Interviewer: A phenylalanine sits on a strand of our target, a transposase IS4-like domain-containing protein from an unclassified Methanosphaera, beside a leucine-rich helix. We have a 79-residue minibinder for that site.

Target: MFSKAIVSNTLFNLRNIDKEYYVNENSFIYSKKLTPENTAGIILNNNGSNINSQARHFIKRINNNWFTKVSGSAFCQRRQNLLPKLFKDENDKLIQNVYKQLKHLHKYNGKTLLAADTSIKTLSNHTITNEVYGIKSKLDAKNTIPRARISCITDTLTNIIVNASINIEASSEPKIACNQINELQNIIDLDNSIIMGDRGYDSLEMILNIIEQHSYFIIRLKDSTFKKERKYLT

Starting binder: MKKPDIPLTPALRELYDEYASILPSMTAEEIGELFAEVIRDATRDELRVFLTVLRELGPDFILVAKRDGDGAQAAVYRS

Computed backbone of the complex, before any changes:
């Protein structure tokens, strides 16, 4: 229920998109149906259906119009005119407002519990995704498998994702988490947050960065002898 | 691939040797008290040296800490 309210607030915040988020100054000048706001709305309302159906259903809902023709091809062209930074900045604004204004967020002993975690997702196999995210398979040299590392910092008591990033699969999880925590320092009160990581997040640079942010942390520091013991397990 | 540790200055090598000498004989409670002092008073590089030696000691540690203005609170537990 509160997740629907958060999504609705995001859509309302996207009613007047600043031209700084256009790829070109003249983007959207002649766009009557696919305004910047409608284009962003279709992107955010993605339900996994094909692009034609997705664009048509969204525009029909917003306009409440008996007939509105928007092709998937037109949508694909128009979404390239929005900078991805739009969605990052609007999420940051939303998170800042939520934590500043909502008094009843679930807390643990007055602290926000943040967890850093990551996952690997296979991307659609296109030329551009293979160039950026592709890893050649030793079993099939003709095909690459484009994969991305999706990294999130999540408030575990509210399930709010306060930061997310996408990187190549080979990226360092601790380095990504350090960057994400650094971005959060200006958005939420890290002095009243506990940052949790599992054993993959025991980088000294991450610990040092958390301490410099004055955050409360619980982290497991790896045993150096454990590294030596791993050779006996293989 | 992780890069090698940054080469230690003579002052940091001395600090490394000092921690390597004292930390193995300390209890987790004593290490926590020292950790709070290091967080409060040390530079980033000195704190890095402390954490490096602590990691090299062997058993897994759970670190709980916060820097609070000019002060610090810390606890260390063996896993």
């Amino acid at each position: 229920m509160f997740s629907k309210a958060i999504v609705s607030n995001t859509l309302f915040n996207l009613r007047n998109i600043d031209k700084e988020y256009y790829v070109n100054e003249n983007s959207f000048i002649y766009s009557k149906k696919l305004t910047p706001e409608n284009t962003a709305g279709i992107i955010l309302n993605n339900n996994g259906s094909n692009i034609n159906s997705q664009a048509r259903h969204f525009i029909k809902r917003i306009n409440n119009n008996w007939f509105t023709k928007v092709s998937g091809s037109a949508f694909c062209q128009r979404r390239q005119n929005l900078l991805p930074k739009l969605f990052k900045d609007e999420n940051d604004k939303l998170i800042q407002n939520v934590y500043k204004q909502l008094k009843h967020l679930h807390k643990y002993n007055g602290k926000t519990l943040l967890a850093a975690d990551t996952s690997i997702k296979t991307l659609s196999n296109h030329t551009i995704t293979n160039e950026v995210y592709g890893i050649k398979s030793k079993l099939d040299a003709k095909n690459t498998i484009p994969r991305a590392r999706i990294s999130c910092i999540t408030d575990t008591l509210t399930n709010i994702i306060v930061n997310a990033s996408i990187n190549i699969e080979a990226s360092s999880e601790p380095k990504i988490a350090c960057n994400q925590i650094n971005e959060l320092q200006n958005i939420i009160d890290l002095d009243n947050s506990i940052i949790m990581g599992d054993r993959g997040y025991d980088s000294l640079e991450m610990i040092l960065n958390i301490i410099e942010q004055h955050s409360y942390f619980i982290i497991r520091l790896k045993d150096s002898t454990f590294k030596k013991e791993r050779k006996y397990l293989t | 691939m992780k890069k090698p540790d940054i080469p230690l200055t003579p002052a940091l090598r001395e600090l490394y040797d000092e921690y390597a000498s004292i930390l193995p004989s300390m209890t987790a409670e004593e290490i926590g008290e020292l950790f709070a002092e290091v967080i409060r008073d040390a530079t980033r590089d000195e704190l890095r040296v402390f954490l490096t030696v602590l990691r090299e000691l062997g058993p897994d540690f759970i670190l709980v800490a916060k820097r609070d203005g000019d002060g610090a609170q810390a606890a260390v537990y063996r896993s």

Designer: That is the target's Phe217. The binder pairs its first strand with that strand and lays its third helix against the target's helix. Target residues here are numbered 191 and above, so lower numbers are the binder's. All the structures and binding effects are computed estimates, and confirming them would take experiments.

Interviewer: In the binder's third helix, Arg44 forms salt bridges with the target's Glu205 and Glu212 and touches Leu208, while Glu56 has no steady contact. Could p.Arg44Tyr with p.Glu56Leu give a tighter hold?

Designer: No, the predicted hold stays similar, so the starting binder remains the working design. Tyr44 lies against Leu204 and Leu208, and Leu56 makes a backbone hydrogen bond to Ser224. These may offset the lost salt bridges.

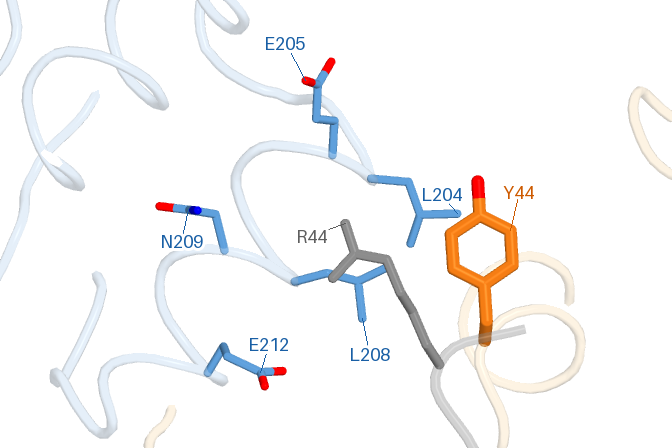
The p.Arg44Tyr edit near target Leu204, Glu205, Leu208 and Glu212, with the old side chain gray, the new one orange and target residues blue. In every panel, a dashed line is a polar contact in that particular model; the discussion ignores those that don't recur across predictions.

Interviewer: In the same helix, Leu51 touches Leu204, Ile207 and Leu208, and Leu54 touches Leu221. How would p.Leu51Asn with p.Leu54Gln affect the bound state?

Designer: It is destabilised in the prediction, and no reliable pose emerges. Polar amides probably suit this oily surface poorly, since they give up water without finding hydrogen-bond partners.

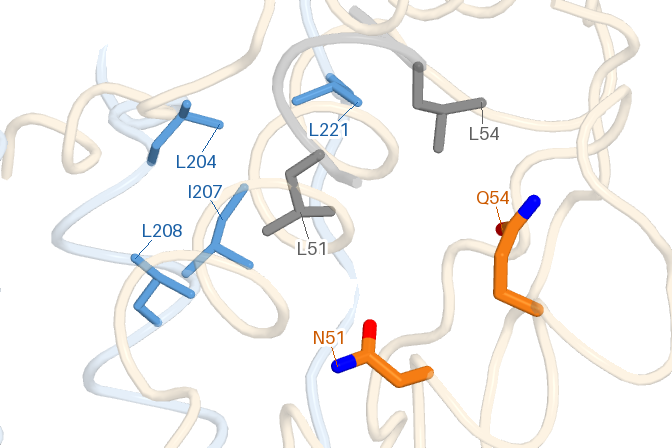
The p.Leu51Asn and p.Leu54Gln edits laid onto the earlier pose, near target Leu204, Ile207, Leu208 and Leu221.

Interviewer: Ala65, in the first strand, rests on Phe217 and shares a backbone hydrogen bond with it. Which way, if any, would p.Ala65Val move binding, together with p.Leu51Val at the hydrophobic patch?

Designer: Downward, as modelled, with the binder's placement uncertain. Valine might be too short at 51, too bulky at 65, or both.

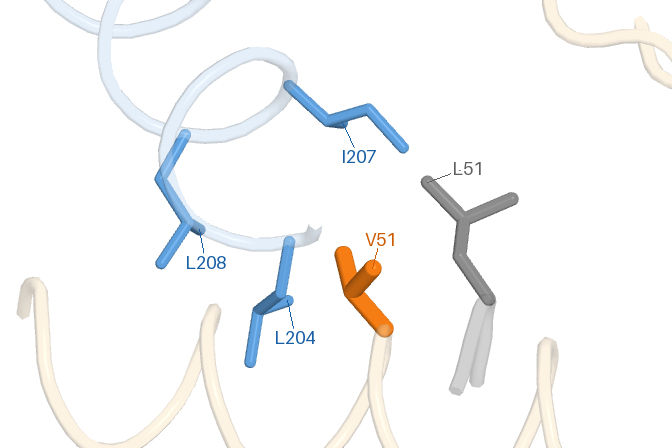
The p.Leu51Val edit near target Leu204, Ile207 and Leu208.

Interviewer: Further along that strand, Arg67 touches His214 and makes a backbone hydrogen bond to it. Is a candidate with p.Ala65Val and p.Arg67Glu likely to gain or lose affinity?

Designer: It is predicted to lose affinity, and has no dependable pose. Val65 is common to two setbacks, which suggests crowding, although the charge reversal could also contribute.

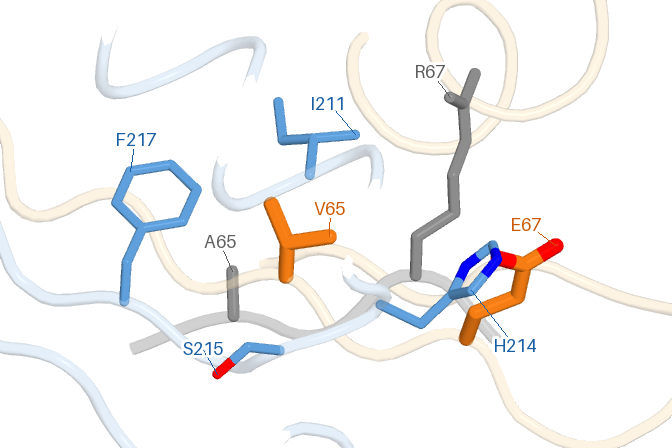
The p.Ala65Val and p.Arg67Glu edits near target Ile211, His214, Ser215 and Phe217.

Interviewer: Could p.Ala65Gly, removing the methyl group against Phe217, tighten the hold alongside p.Glu56Gln at a position without steady contact?

Designer: Yes, the predicted hold is tighter, and both edits enter the working design. Gly65 keeps the backbone bond, Gln56 still has no steady partner, and Phe35 in the binder's second helix now meets Phe217. Glycine may make room for the two rings to meet, though its effect isn't separated from that of Gln56.

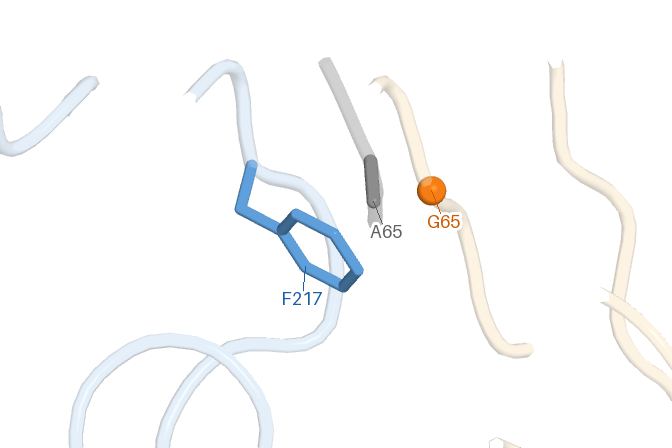
The p.Ala65Gly edit beside target Phe217.

Interviewer: Lys2, in the opening loop, has no regular partner. Arg48, in the third helix, forms a salt bridge with Glu205 and touches Leu208. What do p.Lys2Arg and p.Arg48Val do to the bound state?

Designer: The computed stability is about the same, so neither is kept. Arg2 stays unengaged and Val48 touches Leu204. Elsewhere, Gln73 and Ser79 gain hydrogen bonds to Tyr216 and Arg220, while Leu47 leaves Ile211. That salt bridge seems replaceable.

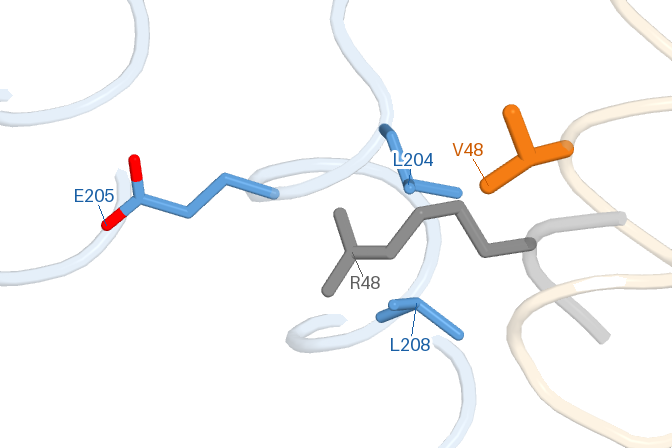
The p.Arg48Val edit near target Leu204, Glu205 and Leu208.

Interviewer: In the first strand, Ile62 only grazes Ile218, Ile219 and Arg220. Leu63 pairs its backbone with Ile219 and touches Leu221. In what direction would p.Ile62Arg with p.Leu63Pro move binding?

Designer: Sharply downward in the prediction, leaving no trustworthy pose. Proline lacks an amide hydrogen and probably disrupts the strand pairing. Arg62 might also be repelled by Arg220.

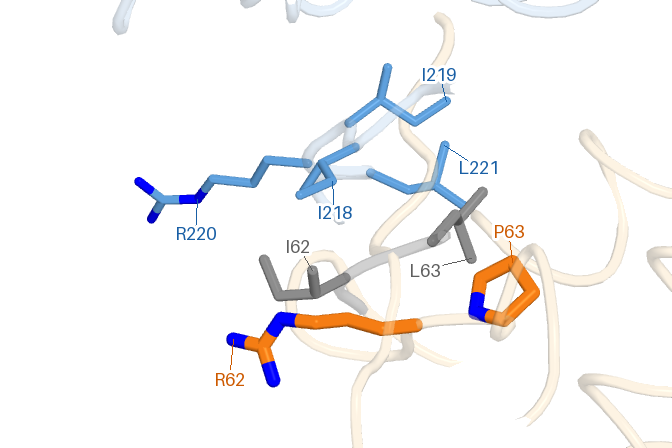
The p.Leu63Pro and p.Ile62Arg edits laid onto the earlier pose, near target Ile218, Ile219, Arg220 and Leu221.

Interviewer: Lys66, on that strand, lies against Tyr216. Would p.Lys66Trp gain or lose affinity when combined with p.Arg48Val at the Glu205 salt bridge?

Designer: A large loss is expected, and the pose is unresolved. Val48 was tolerated earlier, so suspicion falls on tryptophan, whose rigid bulk may not fit where a flexible lysine does.

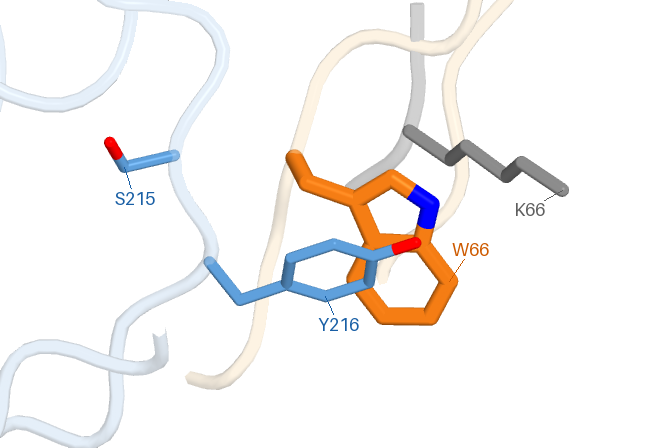
The p.Lys66Trp edit near target Ser215 and Tyr216.

Interviewer: Leu54 touches Leu221, and Gly65 bonds to the backbone of Phe217. Could p.Leu54Met with p.Gly65Gln tighten the hold?

Designer: No, the modelled hold is far looser, with no convincing placement. Methionine is a fairly mild substitution, so glutamine crowding the space by Phe217 is the likelier cause.

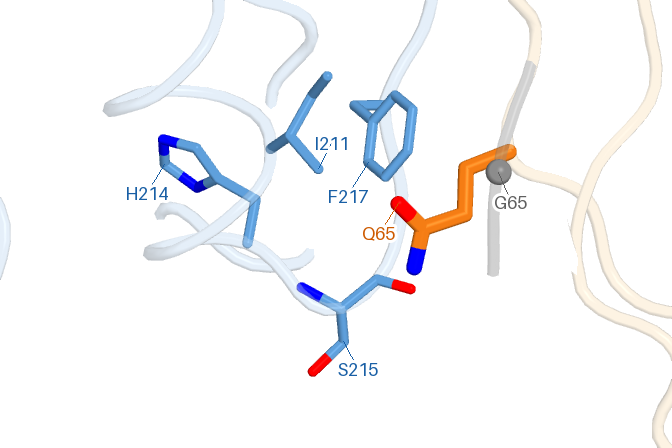
The p.Gly65Gln edit laid onto the earlier pose, near target Ile211, His214, Ser215 and Phe217.

Interviewer: Arg78, in the second strand, has no lasting target contact. How would you characterise the bound state with p.Arg78Leu and p.Gly65Ala, which restores the methyl group by Phe217?

Designer: It is predicted to be destabilised, and its geometry is uncertain. Even a methyl group may be unwelcome at 65, though this candidate alone cannot clear Leu78.

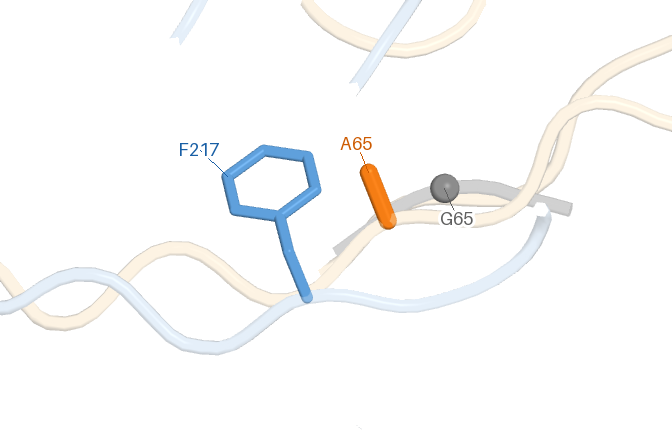
The p.Gly65Ala edit beside target Phe217.

Interviewer: Asp60, in the loop before the first strand, forms a salt bridge with Arg220 and a hydrogen bond to the backbone of Asp223. Lys66 touches Tyr216. Where do p.Asp60Tyr and p.Lys66Arg move binding?

Designer: Predicted binding stays put, as does the working design. Tyr60 leans on Lys222, and Arg66 keeps the Tyr216 contact. The binder's Arg55 also reaches Lys222 and Asp223, and Pro59 pairs its backbone with Asp223, perhaps compensating for the lost salt bridge.

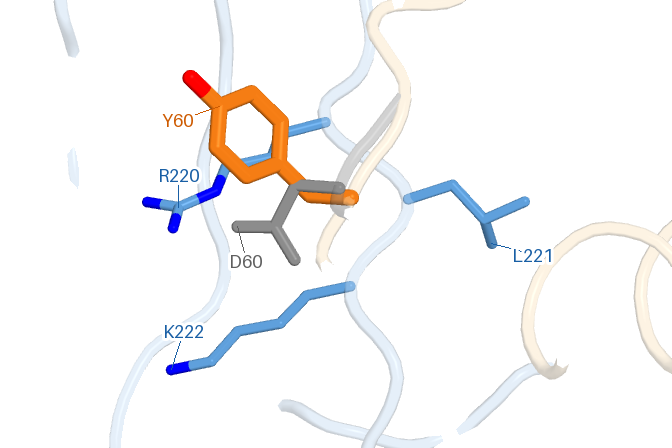
The p.Asp60Tyr edit near target Arg220, Leu221 and Lys222, with the old binder laid onto the new pose.

Interviewer: Take p.Leu54Val, shortening the side chain against Leu221, with p.Arg78Leu at the unengaged strand position. Is affinity likely to rise or fall?

Designer: It is predicted to rise, and both edits are carried forward. Val54 only brushes Leu221 and Leu78 has no steady contact, while Asp60 gains contact with Asp223 and Ser79 with Arg220. The edited residues' contacts don't explain the gain, but it does point to Ala65 as the earlier problem.

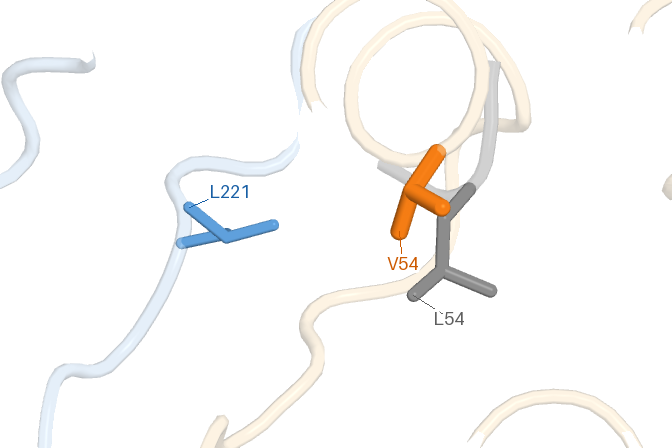
The p.Leu54Val edit beside target Leu221.

Interviewer: Ile62 now rests on Arg220, and Asp68, in the loop after the strand, skims His214. Could p.Ile62Val with p.Asp68Trp give a tighter hold?

Designer: No, a looser one is predicted. Val62 makes only glancing contacts, Trp68 still hardly meets His214, and Ser79 loses Arg220. Thinner packing around Arg220 may be responsible.

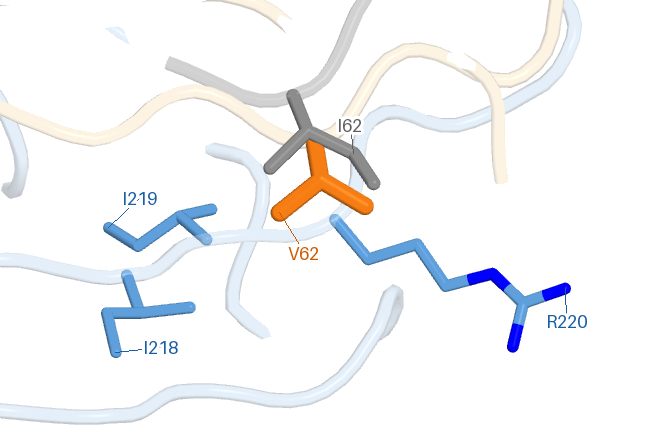
The p.Ile62Val edit near target Ile218, Ile219 and Arg220.

Interviewer: Phe61, in the first strand, touches Leu221 and pairs with its backbone. Gln73, in the second, grazes Tyr216. What is the impact of p.Phe61Arg with p.Gln73His on the bound state?

Designer: It is stabilised in the model, so both join the working design. Arg61 keeps the backbone bond and His73 remains peripheral. The pose shifts: the binder's Leu8 meets Leu233, Ile39 meets Phe217, and Arg44 meets Leu204 while losing both salt bridges. Leu47 also leaves Ile211. The new hydrophobic contacts may outweigh those losses, but neither edit can take sole credit.

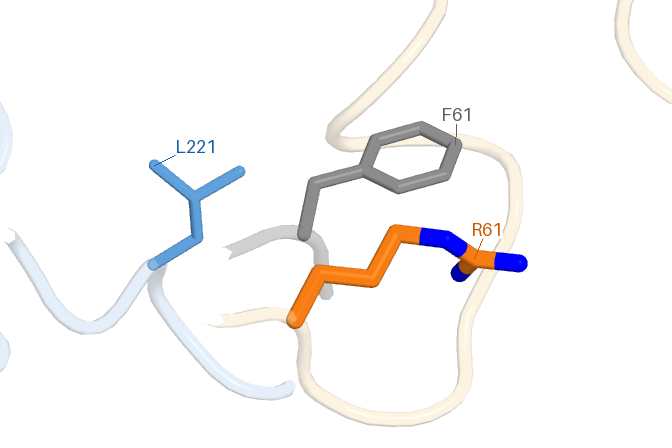
The p.Phe61Arg edit beside target Leu221.

Interviewer: In the third helix, Val54 just reaches Leu221 and Leu57 has no steady partner. Which way would p.Val54Leu with p.Leu57Met move binding?

Designer: Upward, by prediction, and both are kept. Leu54 sits against Leu221 again, while Met57 stays unengaged. Arg55 gains a backbone hydrogen bond to Ser224, and Arg67 loses its packing on His214. Restored packing may help, but valine also appeared in an improved candidate, so the partner edits could matter.

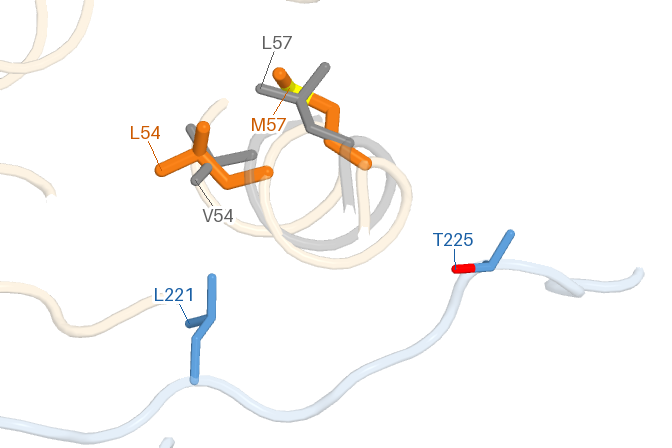
The p.Val54Leu and p.Leu57Met edits near target Leu221 and Thr225.

Interviewer: In that helix, Thr52 skims Ser224, Leu233 and Thr234. Arg55 forms a salt bridge with Asp202, touches Leu221 and makes backbone bonds with Ser224. Would p.Thr52Gln with p.Arg55Glu gain or lose affinity?

Designer: The predicted loss is large. Gln52 only grazes Leu204, and Glu55 retains just the Leu221 contact. The pose shifts, with Arg44 and Arg48 forming salt bridges to Glu212 and Glu205 as they and Leu47 leave Leu204, which Leu51 picks up. Placing a negative charge near Asp202 is a plausible cause.

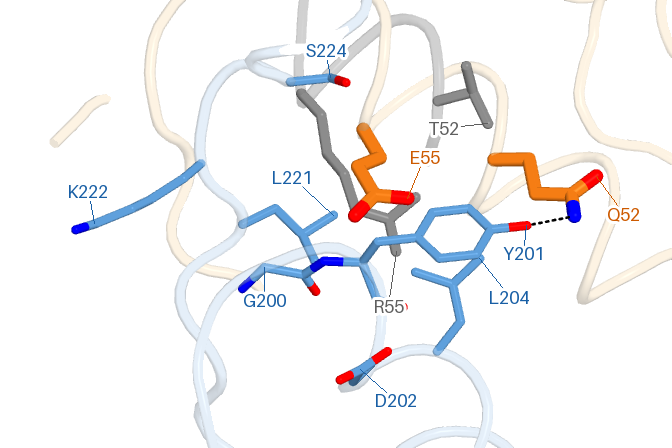
The p.Arg55Glu and p.Thr52Gln edits near target Asp202, Leu204, Leu221 and Ser224.

Interviewer: Pro7, in the opening loop, lies against Tyr232, and Gly65 pairs with Phe217. Could p.Pro7Ala with p.Gly65Arg tighten the hold?

Designer: No, the computed hold is much looser, and no pose is credible. Arginine fits the pattern of side chains crowding position 65, though losing proline's ring against Tyr232 may add to the cost.

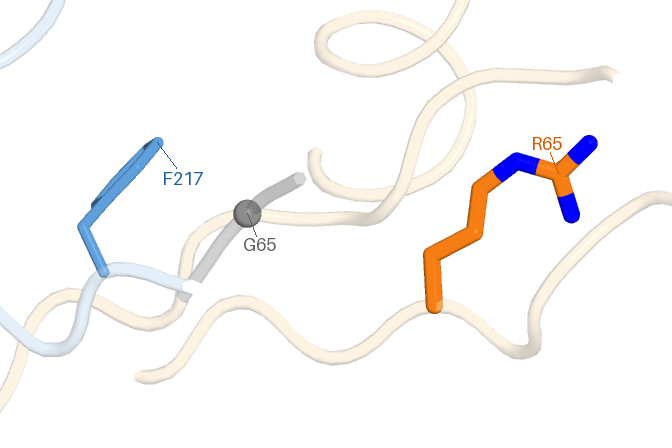
The p.Gly65Arg edit laid onto the earlier pose, beside target Phe217.

Interviewer: In the same loop, Asp5 touches Leu233 and Thr234, while Leu8 touches Leu233 and pairs its backbone with Lys231. How do p.Asp5Ile and p.Leu8Tyr affect the bound state?

Designer: It is strongly destabilised in the prediction, without a settled pose. Tyrosine may be too large here, or isoleucine may alter the loop's shape. The two effects can't be separated.

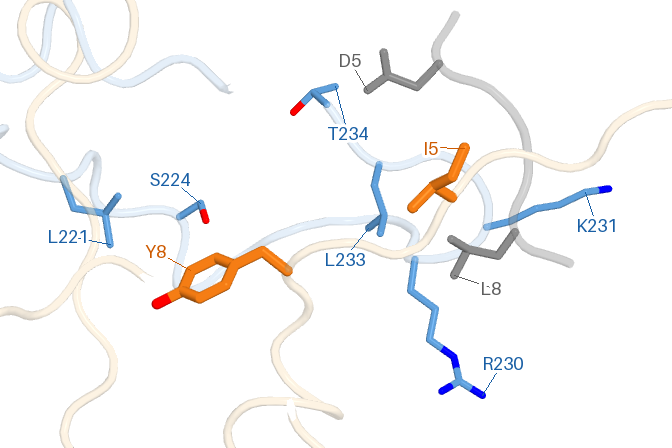
The p.Asp5Ile and p.Leu8Tyr edits laid onto the earlier pose, near target Lys231, Leu233 and Thr234.

Interviewer: Which design comes out best overall?

Designer: The one carrying p.Glu56Gln, p.Leu57Met, p.Phe61Arg, p.Ala65Gly, p.Gln73His and p.Arg78Leu, with leucine back at 54. Its predicted binding is far better than the starting binder's, and its interface is modelled with confidence.

Final binder: MKKPDIPLTPALRELYDEYASILPSMTAEEIGELFAEVIRDATRDELRVFLTVLRQMGPDRILVGKRDGDGAHAAVYLS

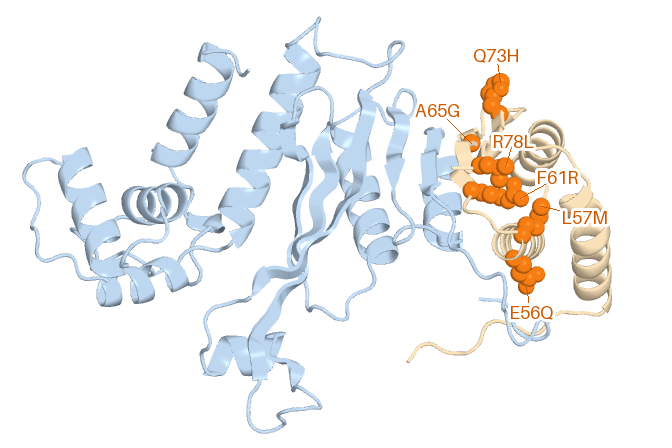
The whole final complex, with the target pale blue, the binder pale orange and side chains that differ from the start as orange spheres.

Interviewer: So what does this target want from a binder?

Designer: The predictions favor a strand whose backbone at 61, 63 and 65 pairs with the target's Leu221, Ile219 and Phe217. Glycine is preferred at 65, with the binder's Phe35 and Ile39 covering Phe217. They also favor hydrophobic side chains at 47, 51 and 54, against Leu204, Ile207, Leu208 and Leu221, plus Pro7 and Leu8 against the target's 231 to 233 stretch.

For charge, they favor Arg55 facing Asp202 and a flexible, positive residue at 66, where lysine reaches Asp191. The salt bridges from 44, 48 and 60 look replaceable. Although the edits came in pairs, the patterns argue against any side chain at 65, proline within the paired strand, polar residues on the hydrophobic patch, tryptophan at 66 and a negative charge at 55.